Researcher: The target is a transposase, with this sequence: MRKGRVLTDEIREKIEQLFASMQKPTAAKIARRLSLKENTVYWYALCNGLLSKKPPSYGRKPYQRNGITINPYTPEHDAMLTEMRIAGHGFTAIAEALTERFGIPRNPHSVHNRSIMLAATADESEAA

The starting antibody Fv, its heavy (HC) and light (LC) chains each numbered sequentially, is: VH: EVKLLESGPGLVQPSQTLSLTCTVSGFSLTTYEVSWVRQPPGKGLEWIAAIWYSGRKLYNSALKSRLSINRDTSKSQVFLKMNSLQTEDTAIYFCTRSYAIGFPEYWGPGTMVTVSS VL: DIQMTQSPPSLSASLGDKVTITCQASQDIIVFLAWYQQKPGKAPRQLIRYIKLLHLGTPSRFSGSGSGRDFSFSISNVASEDIASYYCLQDRRPLTFGAGTKLEIK

Predicted structure:
Amino acid sequence: MRKGRVLTDEIREKIEQLFASMQKPTAAKIARRLSLKENTVYWYALCNGLLSKKPPSYGRKPYQRNGITINPYTPEHDAMLTEMRIAGHGFTAIAEALTERFGIPRNPHSVHNRSIMLAATADESEAA
Amino acid sequence: EVKLLESGPGLVQPSQTLSLTCTVSGFSLTTYEVSWVRQPPGKGLEWIAAIWYSGRKLYNSALKSRLSINRDTSKSQVFLKMNSLQTEDTAIYFCTRSYAIGFPEYWGPGTMVTVSS
Amino acid sequence: DIQMTQSPPSLSASLGDKVTITCQASQDIIVFLAWYQQKPGKAPRQLIRYIKLLHLGTPSRFSGSGSGRDFSFSISNVASEDIASYYCLQDRRPLTFGAGTKLEIK
């Protein structure tokens, strides 16, 4: 099935071996070495216990841009998104749950984009 | 290491005010939610109140008129007050920590509060 | 407030059995469901959150499922260390627990 499978069993094994053997492994380093997208390696690693999720930090405040109120994802949004991704919930379910919990509309596209951004920023504190 | 420890008076009389303290270590109150949950002897669990990382407070609706939750983030302490105690308030009182908001994941050992004449 | 109806209130099983406990919410709780274990004299321990996510240290023989209002919790290969009370919790605010299920081994 072309759709729905990103990683072969061979690639998964290589990811796991690199997390076990590299000095200071990160999703970004392993993705670069294996010619994979960082987002793909990051979420695979979290879902399989190869990385630990980060503790929450201070959230950003809402702000205005071009007369539109912008509501950034807070650490609480990110934490809940991350836990639901690890649990195997889809972006639609995550968007519904975030909207309910925090009272700020989120849609699946926003959740997907935030997931990519979380992967891209994950390694900043781990850079050696 | 994450730890929570409840402290309280043990024995109190009806109509008095209960004051409980939860002292935490291994995390900041400004980044996690803390809740109070109680359990009467031989009975189930009842959530009482929570204070979010932001300082927002939530209360069990049936108990709200008698409850106050507060914190001192610099001392890593969360406080619960319950007015007008009755014998039905006899329970083990637990404080808990939740990742983000919701779903208690770390629990203190609990403190027994007995309300009796 | 949302009420959680947990069944059965008690359960007796043989070692190696599969047991199932159910909770029904009075309203749709989306995914805001967790399961807790409590042994006598101890604080409760989280087993599962977001319906099916195992908490760190929860054995894989524990599982959760369900959606909306109807949820199940199962233990495969019941062992003697599983003797405890089990509670569901909904967190679509305010938090409410089910009444609990006491598991005993025959």
């Amino acid at each position: 099935m072309r759709k729905g499978r990103v990683l072969t069993d061979e690639i998964r094994e290589k990811i796991e071996q690199l997390f076990a053997s590299m000095q200071k492994p990160t999703a970004a380093k392993i993705a670069r070495r294996l010619s994979l997208k960082e987002n793909t390696v990051y979420w695979y690693a979290l879902c399989n216990g190869l990385l630990s999720k980060k503790p929450p930090s201070y959230g950003r405040k809402p702000y205005q841009r071009n007369g539109i109120t912008i509501n950034p994802y807070t650490p609480e949004h990110d934490a809940m998104l991350t836990e639901m991704r690890i649990a195997g919930h889809g972006f639609t379910a995550i968007a519904e749950a975030l909207t309910e919990r925090f009272g700020i509309p989120r849609n699946p596209h926003s959740v997907h984009n935030r997931s990519i951004m979380l992967a891209a920023t994950a390694d900043e504190s781990e850079a050696a | 290491e994450v730890k929570l420890l409840e402290s309280g008076p043990g024995l109190v009389q009806p109509s008095q005010t209960l004051s409980l303290t939860c002292t935490v270590s291994g995390f900041s109150l400004t980044t996690y939610e803390v809740s109070w949950v109680r359990q009467p002897p031989g009975k189930g669990l009842e959530w009482i109140a929570a204070i979010w990382y932001s300082g927002r407070k939530l209360y069990n609706s049936a108990l709200k008129s008698r409850l106050s939750i507060n914190r001192d983030t610099s001392k890593s302490q969360v406080f619960l007050k319950m007015n007008s105690l009755q014998t039905e308030d006899t329970a083990i009182y637990f404080c808990t920590r939740s990742y983000a908001i919701g779903f208690p994941e770390y629990w203190g050992p609990g403190t027994m509060v007995t309300v009796s004449s | 407030d949302i009420q959680m109806t947990q069944s059965p209130p008690s359960l007796s099983a043989s070692l190696g059995d599969k047991v199932t406990i159910t909770c029904q919410a009075s309203q749709d709780i989306i995914v805001f469901l967790a399961w807790y274990q409590q042994k006598p004299g101890k604080a409760p321990r989280q087993l599962i959150r977001y319906i099916k996510l195992l908490h760190l240290g929860t054995p894989s023989r524990f599982s959760g499922s369900g959606s909306g209002r109807d949820f199940s919790f199962s233990i495969s290969n019941v062992a003697s260390e599983d003797i405890a009370s089990y509670y569901c919790l909904q967190d679509r605010r305010p938090l409410t627990f089910g009444a609990g299920t006491k598991l005993e081994i025959k």

Modeller: None of these binders has been made or tested; structures and binding effects alike are predictions.

Researcher: HC Ile101 touches target Arg101 and Phe102, and LC Ile30 touches target Glu96, Ala97 and Glu100. Does mutating HC isoleucine 101 to tyrosine and LC isoleucine 30 to leucine sacrifice binding strength?

Modeller: No, predicted strength improves, and this becomes the baseline. HC Tyr101 keeps a backbone hydrogen bond to target Arg101 but lies against Ala79, Met80 and Glu83, hydrogen bonding to that glutamate. LC Leu30 loses target Ala97. A ring bearing a hydroxyl plausibly suits this partly nonpolar, partly acidic patch, though neither mutation is isolated.

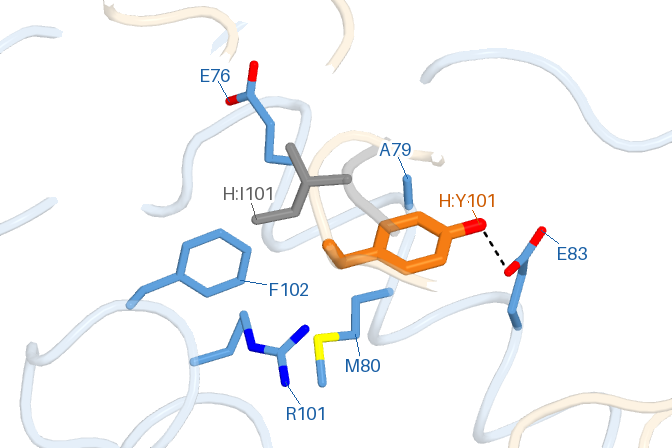
HC isoleucine 101 to tyrosine near target Met80, Glu83 and Arg101, with the old side chain gray, the new orange and target residues blue. Here and below, any dashes link polar atoms that lie close in one sampled model; the text follows the consensus of the predictions, so the two can differ.

Researcher: HC Ser54 has no stable contact, while LC Lys52 rests on target Ala87. Is HC serine 54 to aspartate with LC lysine 52 to arginine likely to gain or lose affinity?

Modeller: Likely neither; predicted affinity holds, and the baseline stays. LC Arg52 hydrogen bonds to target His89 and the backbone of Ala87 and Gly88, but HC Tyr101 loses target Glu83, perhaps offsetting that. HC Asp54 remains unengaged.

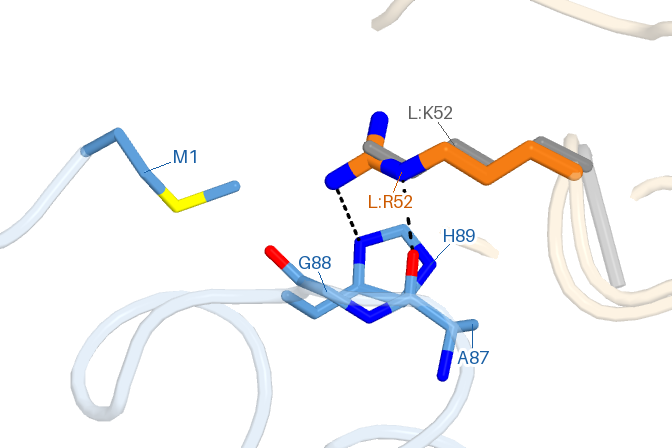
LC lysine 52 to arginine beside target Ala87, Gly88 and His89.

Researcher: LC Arg92 forms a salt bridge with target Glu100. Does binding rise after mutating LC arginine 92 to asparagine?

Modeller: No, it is predicted to fall. Asparagine still touches target Glu100, but its neutral amide cannot form the salt bridge, the probable cost. HC Tyr101 also loses its hydrogen bond to target Glu83.

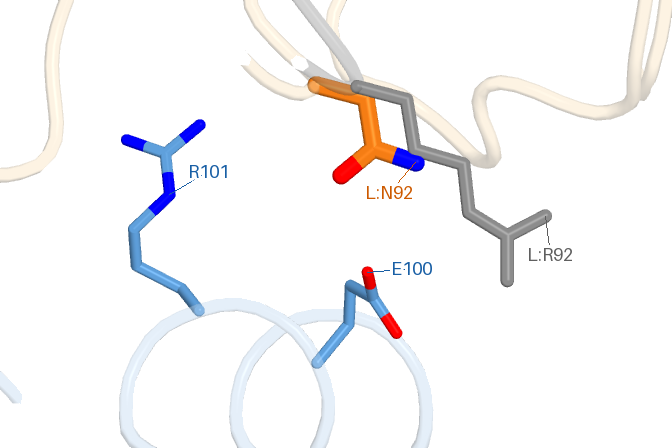
LC arginine 92 to asparagine beside target Glu100 and Arg101.

Researcher: HC Tyr101 contacts target Ala79, Met80, Glu83 and Arg101, which HC Gly102 just grazes. True or false: HC tyrosine 101 to aspartate with HC glycine 102 to glutamate binds less tightly than the baseline.

Modeller: True, far less tightly in the prediction. No reliable pose emerges, so contacts cannot explain it. Removing the ring and adding negative charges near target Glu83 may both hurt.

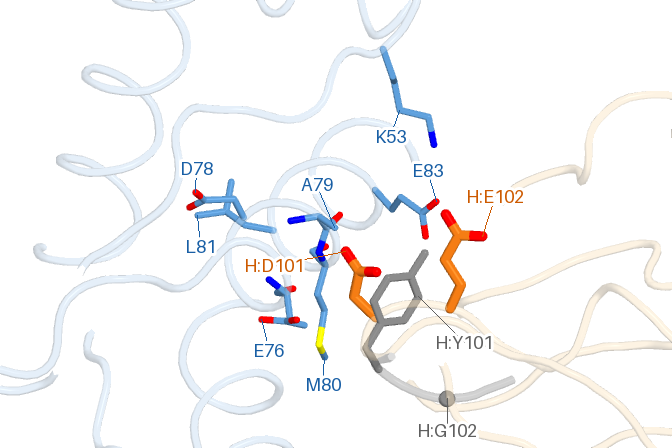
HC tyrosine 101 to aspartate and glycine 102 to glutamate, overlaid on the earlier pose near target Ala79, Met80 and Glu83.

Researcher: Would you keep or drop LC arginine 92 to glycine, again replacing the partner of target Glu100?

Modeller: Drop it; predicted binding suffers greatly. Glycine makes no lasting contact, and HC Tyr101 trades target Glu83 for Phe102. Losing packing as well as charge may explain why glycine fares worse than asparagine.

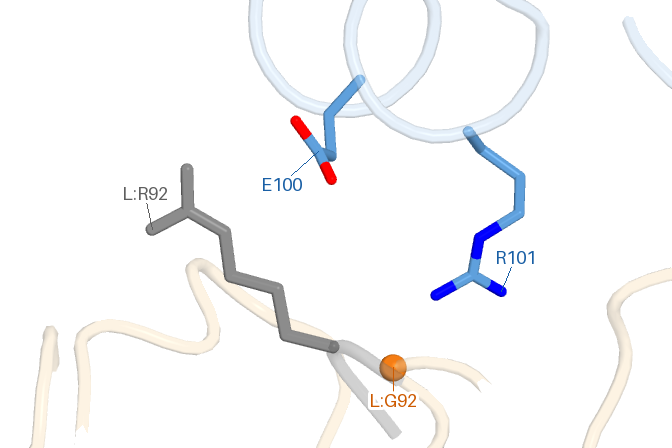
LC arginine 92 to glycine near target Glu100 and Arg101.

Researcher: LC Phe32 sits among target Met80, Ala97, Glu100 and Arg101, and LC Arg93 lies near that same positively charged Arg101. Label LC phenylalanine 32 to tryptophan with LC arginine 93 to histidine as gain, loss or neutral.

Modeller: A large predicted loss, with no dependable pose. Tryptophan may be too bulky here, outweighing any relief of charge repulsion, but either mutation could be responsible.

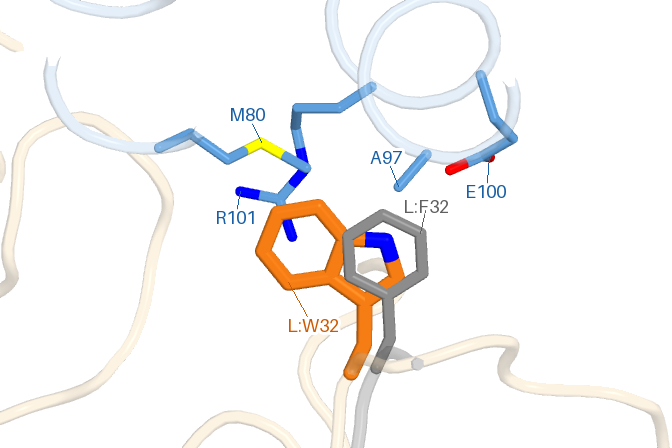
LC phenylalanine 32 to tryptophan among target Met80, Ala97, Glu100 and Arg101.

Researcher: LC Tyr50 lies against target Met80, Glu83 and Met84, and its backbone hydrogen bonds to target His89. Does LC tyrosine 50 to leucine sacrifice strength?

Modeller: No, computed strength improves, and leucine joins the baseline. It gives up target Met80 but keeps the rest, while HC Trp52 gains contact with target Arg101 and LC Ile51 with target His89. The smaller hydrophobic side chain may let neighbouring loops settle closer.

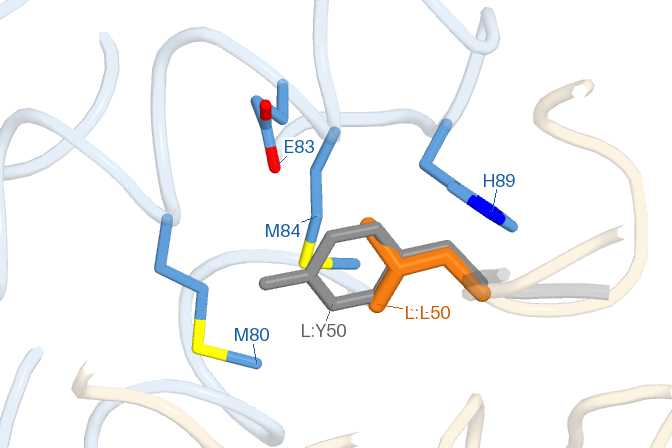
LC tyrosine 50 to leucine beside target Met80, Glu83, Met84 and His89.

Researcher: Assess LC phenylalanine 32 to tryptophan with LC arginine 92 to glutamate, replacing the ring by target Met80 and the bridge to target Glu100. Is affinity likely gained or lost?

Modeller: A heavy loss is predicted. The pose is too uncertain to read, but glutamate would probably repel target Glu100, and tryptophan may again crowd its site.

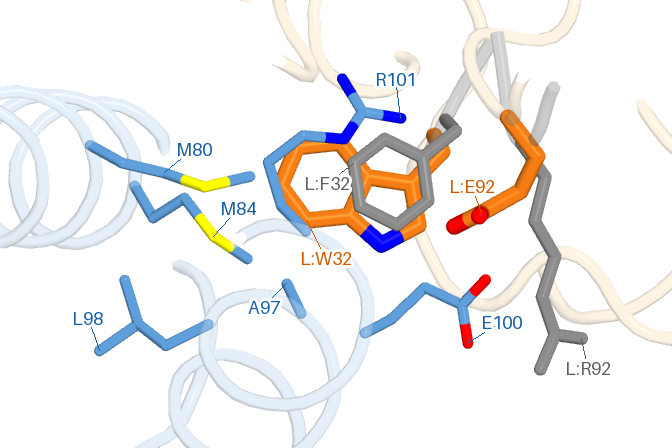
LC phenylalanine 32 to tryptophan and arginine 92 to glutamate, overlaid on the earlier pose near target Met80, Glu100 and Arg101.

Researcher: Does binding rise after LC phenylalanine 32 to leucine alone, where the ring meets target Met80, Ala97, Glu100 and Arg101?

Modeller: No, modelled binding falls sharply. Leucine only brushes target Met80 and Ala97, and LC Asp91 loses its backbone hydrogen bond to target Arg101. A new salt bridge from HC Glu33 to that arginine does not compensate. Phenylalanine's flat ring seems to fill space that leucine cannot.

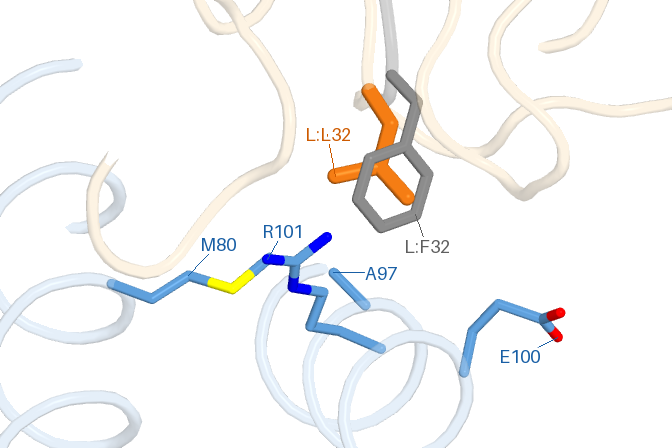
LC phenylalanine 32 to leucine among target Met80, Ala97, Glu100 and Arg101.

Researcher: Target Glu83 takes a hydrogen bond from HC Tyr101 and a salt bridge from LC Arg49. True or false: HC tyrosine 101 to leucine with LC arginine 49 to glutamine weakens binding.

Modeller: True, predicted binding is much weaker. HC Leu101 still touches target Met80 and Glu83 but lacks the hydroxyl, and LC Gln49 scarcely reaches that glutamate. Losing both polar links is a likely cause, though their shares are unknown.

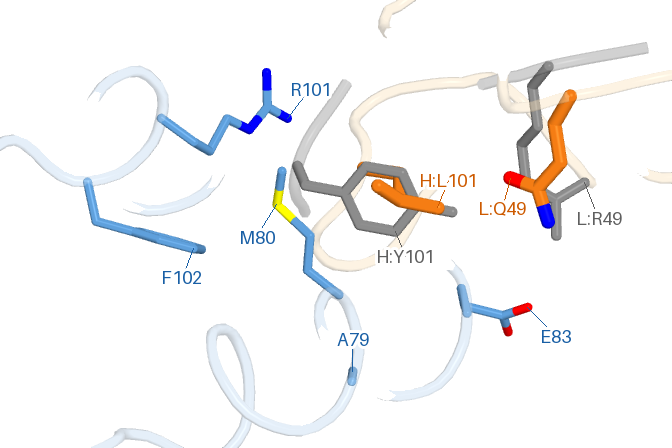
HC tyrosine 101 to leucine and LC arginine 49 to glutamine near target Met80 and Glu83.

Researcher: HC Trp52 touches target Arg101, and LC Val31 touches target Met84 and His89. Would you keep HC tryptophan 52 to serine with LC valine 31 to arginine?

Modeller: Drop it; expected binding suffers badly, and no trustworthy pose remains. Serine may forfeit the ring's packing, or a long, charged arginine may not fit where valine sits.

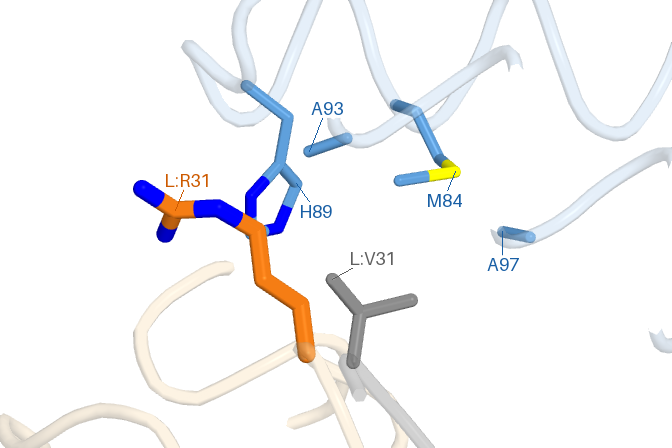
LC valine 31 to arginine, overlaid on the earlier pose near target Met84 and His89.

Researcher: HC Tyr101 and LC Phe32 both contact target Met80 and Arg101. Is HC tyrosine 101 to arginine with LC phenylalanine 32 to tyrosine a gain, a loss or neutral?

Modeller: A large computed loss, without a credible pose to explain it. Arginine may replace the ring's packing poorly, and the added hydroxyl at LC 32 may lack room.

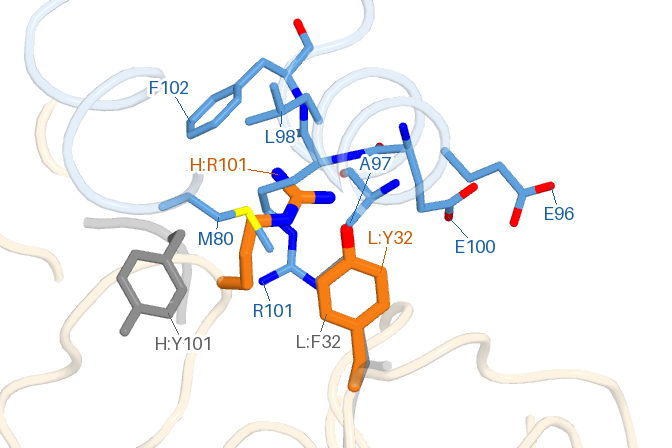
HC tyrosine 101 to arginine and LC phenylalanine 32 to tyrosine, overlaid on the earlier pose near target Met80, Ala97 and Arg101.

Researcher: HC Tyr99 now only skims target Glu83. Does HC tyrosine 99 to tryptophan sacrifice strength?

Modeller: No, predicted strength is roughly preserved, and the baseline keeps tyrosine. Tryptophan makes the same faint contact, so the larger ring apparently adds little.

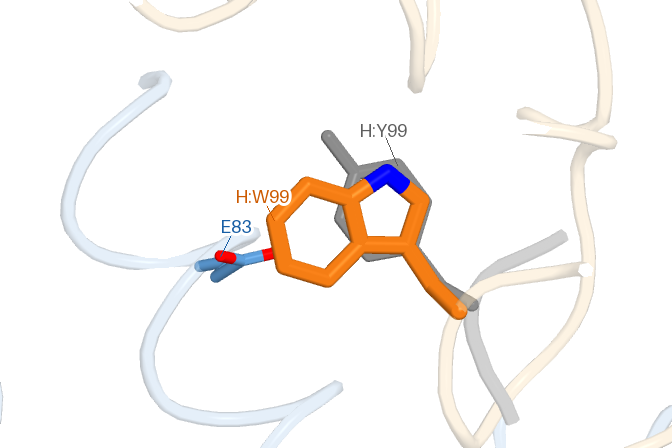
HC tyrosine 99 to tryptophan near target Glu83.

Researcher: LC Arg49, a framework residue, pairs with target Glu83. Is LC arginine 49 to lysine likely to gain or lose affinity?

Modeller: It is predicted to lose affinity. The salt bridge survives, so charge alone seems insufficient. HC Tyr101 stops packing against target Glu83 while HC Tyr99 gains contacts, leaving no clear explanation.

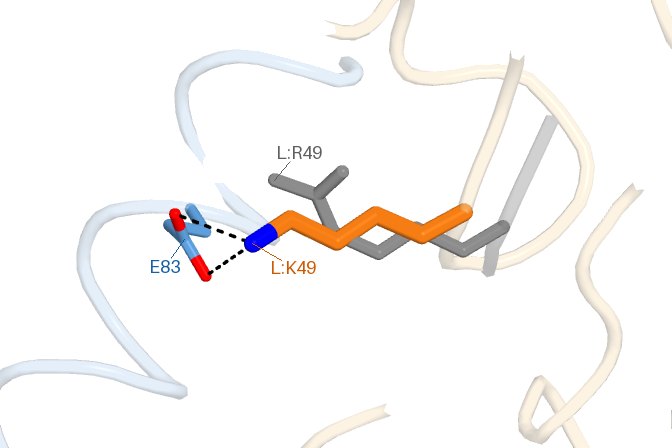
LC arginine 49 to lysine beside target Glu83.

Researcher: HC Tyr101 covers target Met80 and Glu83, and LC Asp91 forms a salt bridge with target Arg101. Does binding rise after HC tyrosine 101 to arginine with LC aspartate 91 to glutamine?

Modeller: No, predicted binding falls steeply, and the pose shifts. Both new residues hydrogen bond to target Arg101, but the salt bridge and the ring's contacts are gone. Removing a negative charge and adding a positive one beside that arginine is probably unfavourable.

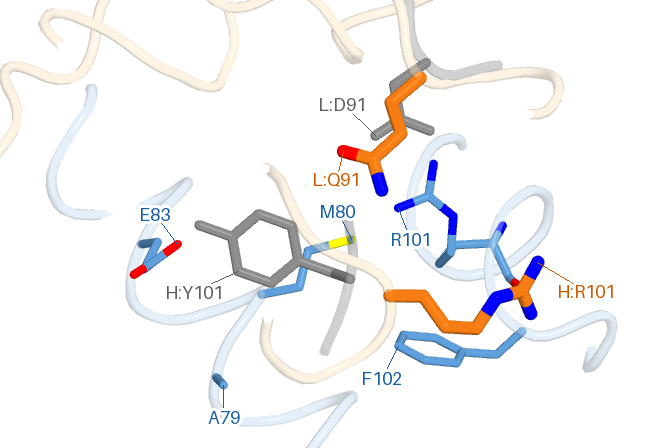
HC tyrosine 101 to arginine and LC aspartate 91 to glutamine near target Met80, Glu83 and Arg101.

Researcher: HC Tyr99 grazes target Glu83, and LC Lys52 rests against target Ala87 and His89. True or false: HC tyrosine 99 to asparagine with LC lysine 52 to asparagine binds less tightly.

Modeller: False; it is predicted to bind more tightly and becomes the baseline. HC Asn99 stays marginal, while LC Asn52 hydrogen bonds to target His89 and the Ala87 backbone. Arginine makes similar bonds in a variant with no gain, so a shorter side chain may fit better, but neither mutation can take sole credit.

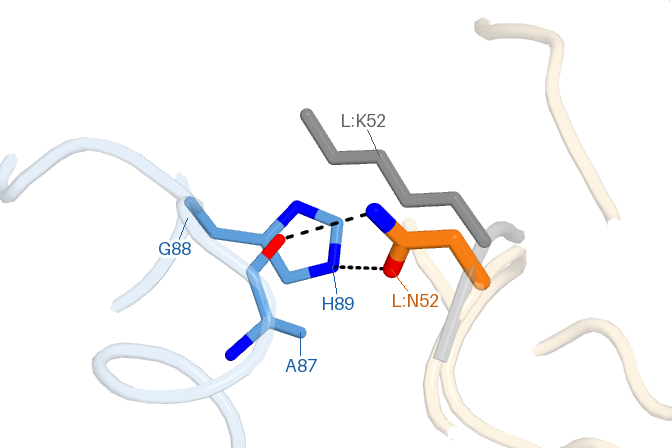
LC lysine 52 to asparagine beside target Ala87, Gly88 and His89.

Researcher: HC Tyr101 lies on target Ala79, Met80 and Glu83, and LC Arg93 remains near target Arg101. How would you label HC tyrosine 101 to glutamate with LC arginine 93 to tryptophan?

Modeller: A large predicted loss, so the baseline stands. With no reliable pose, the cause is uncertain: glutamate may repel target Glu83, and tryptophan may be hard to accommodate.

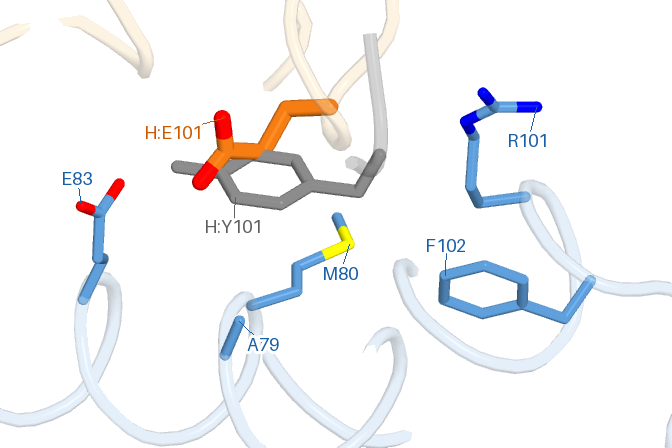
HC tyrosine 101 to glutamate near target Ala79, Met80 and Glu83.

Researcher: Which design is best overall?

Modeller: The one carrying HC Asn99 and Tyr101 with LC Leu30, Leu50 and Asn52. It is predicted to bind far better than the start, with a confidently modelled interface: VH: EVKLLESGPGLVQPSQTLSLTCTVSGFSLTTYEVSWVRQPPGKGLEWIAAIWYSGRKLYNSALKSRLSINRDTSKSQVFLKMNSLQTEDTAIYFCTRSNAYGFPEYWGPGTMVTVSS VL: DIQMTQSPPSLSASLGDKVTITCQASQDILVFLAWYQQKPGKAPRQLIRLINLLHLGTPSRFSGSGSGRDFSFSISNVASEDIASYYCLQDRRPLTFGAGTKLEIK

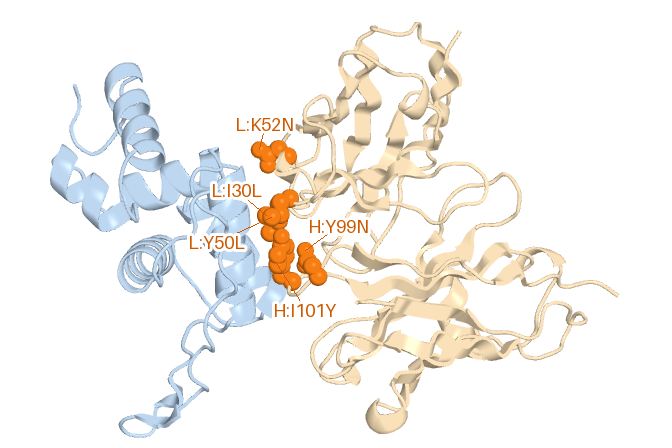
The final complex, with the target pale blue, the binder pale orange and side chains that differ from the start as orange spheres.

Researcher: What does this target want from a binder?

Modeller: The predictions favour two rings around target Met80: phenylalanine at LC 32 and tyrosine at HC 101, which also hydrogen bonds to target Glu83. They favour opposite charges along the target's helices, pairing LC Arg49 with target Glu83, LC Arg92 with target Glu100, and LC Asp91 with target Arg101. Near target Met84 and His89, they favour compact hydrophobic residues, LC Leu50 and probably LC Val31, perhaps with a short hydrogen-bonding side chain at LC 52. HC 99 appears tolerant.

They argue against breaking those salt bridges, swapping even lysine for LC Arg49, resizing LC Phe32 or putting a charge at HC 101, although several of these warnings rest on paired mutations.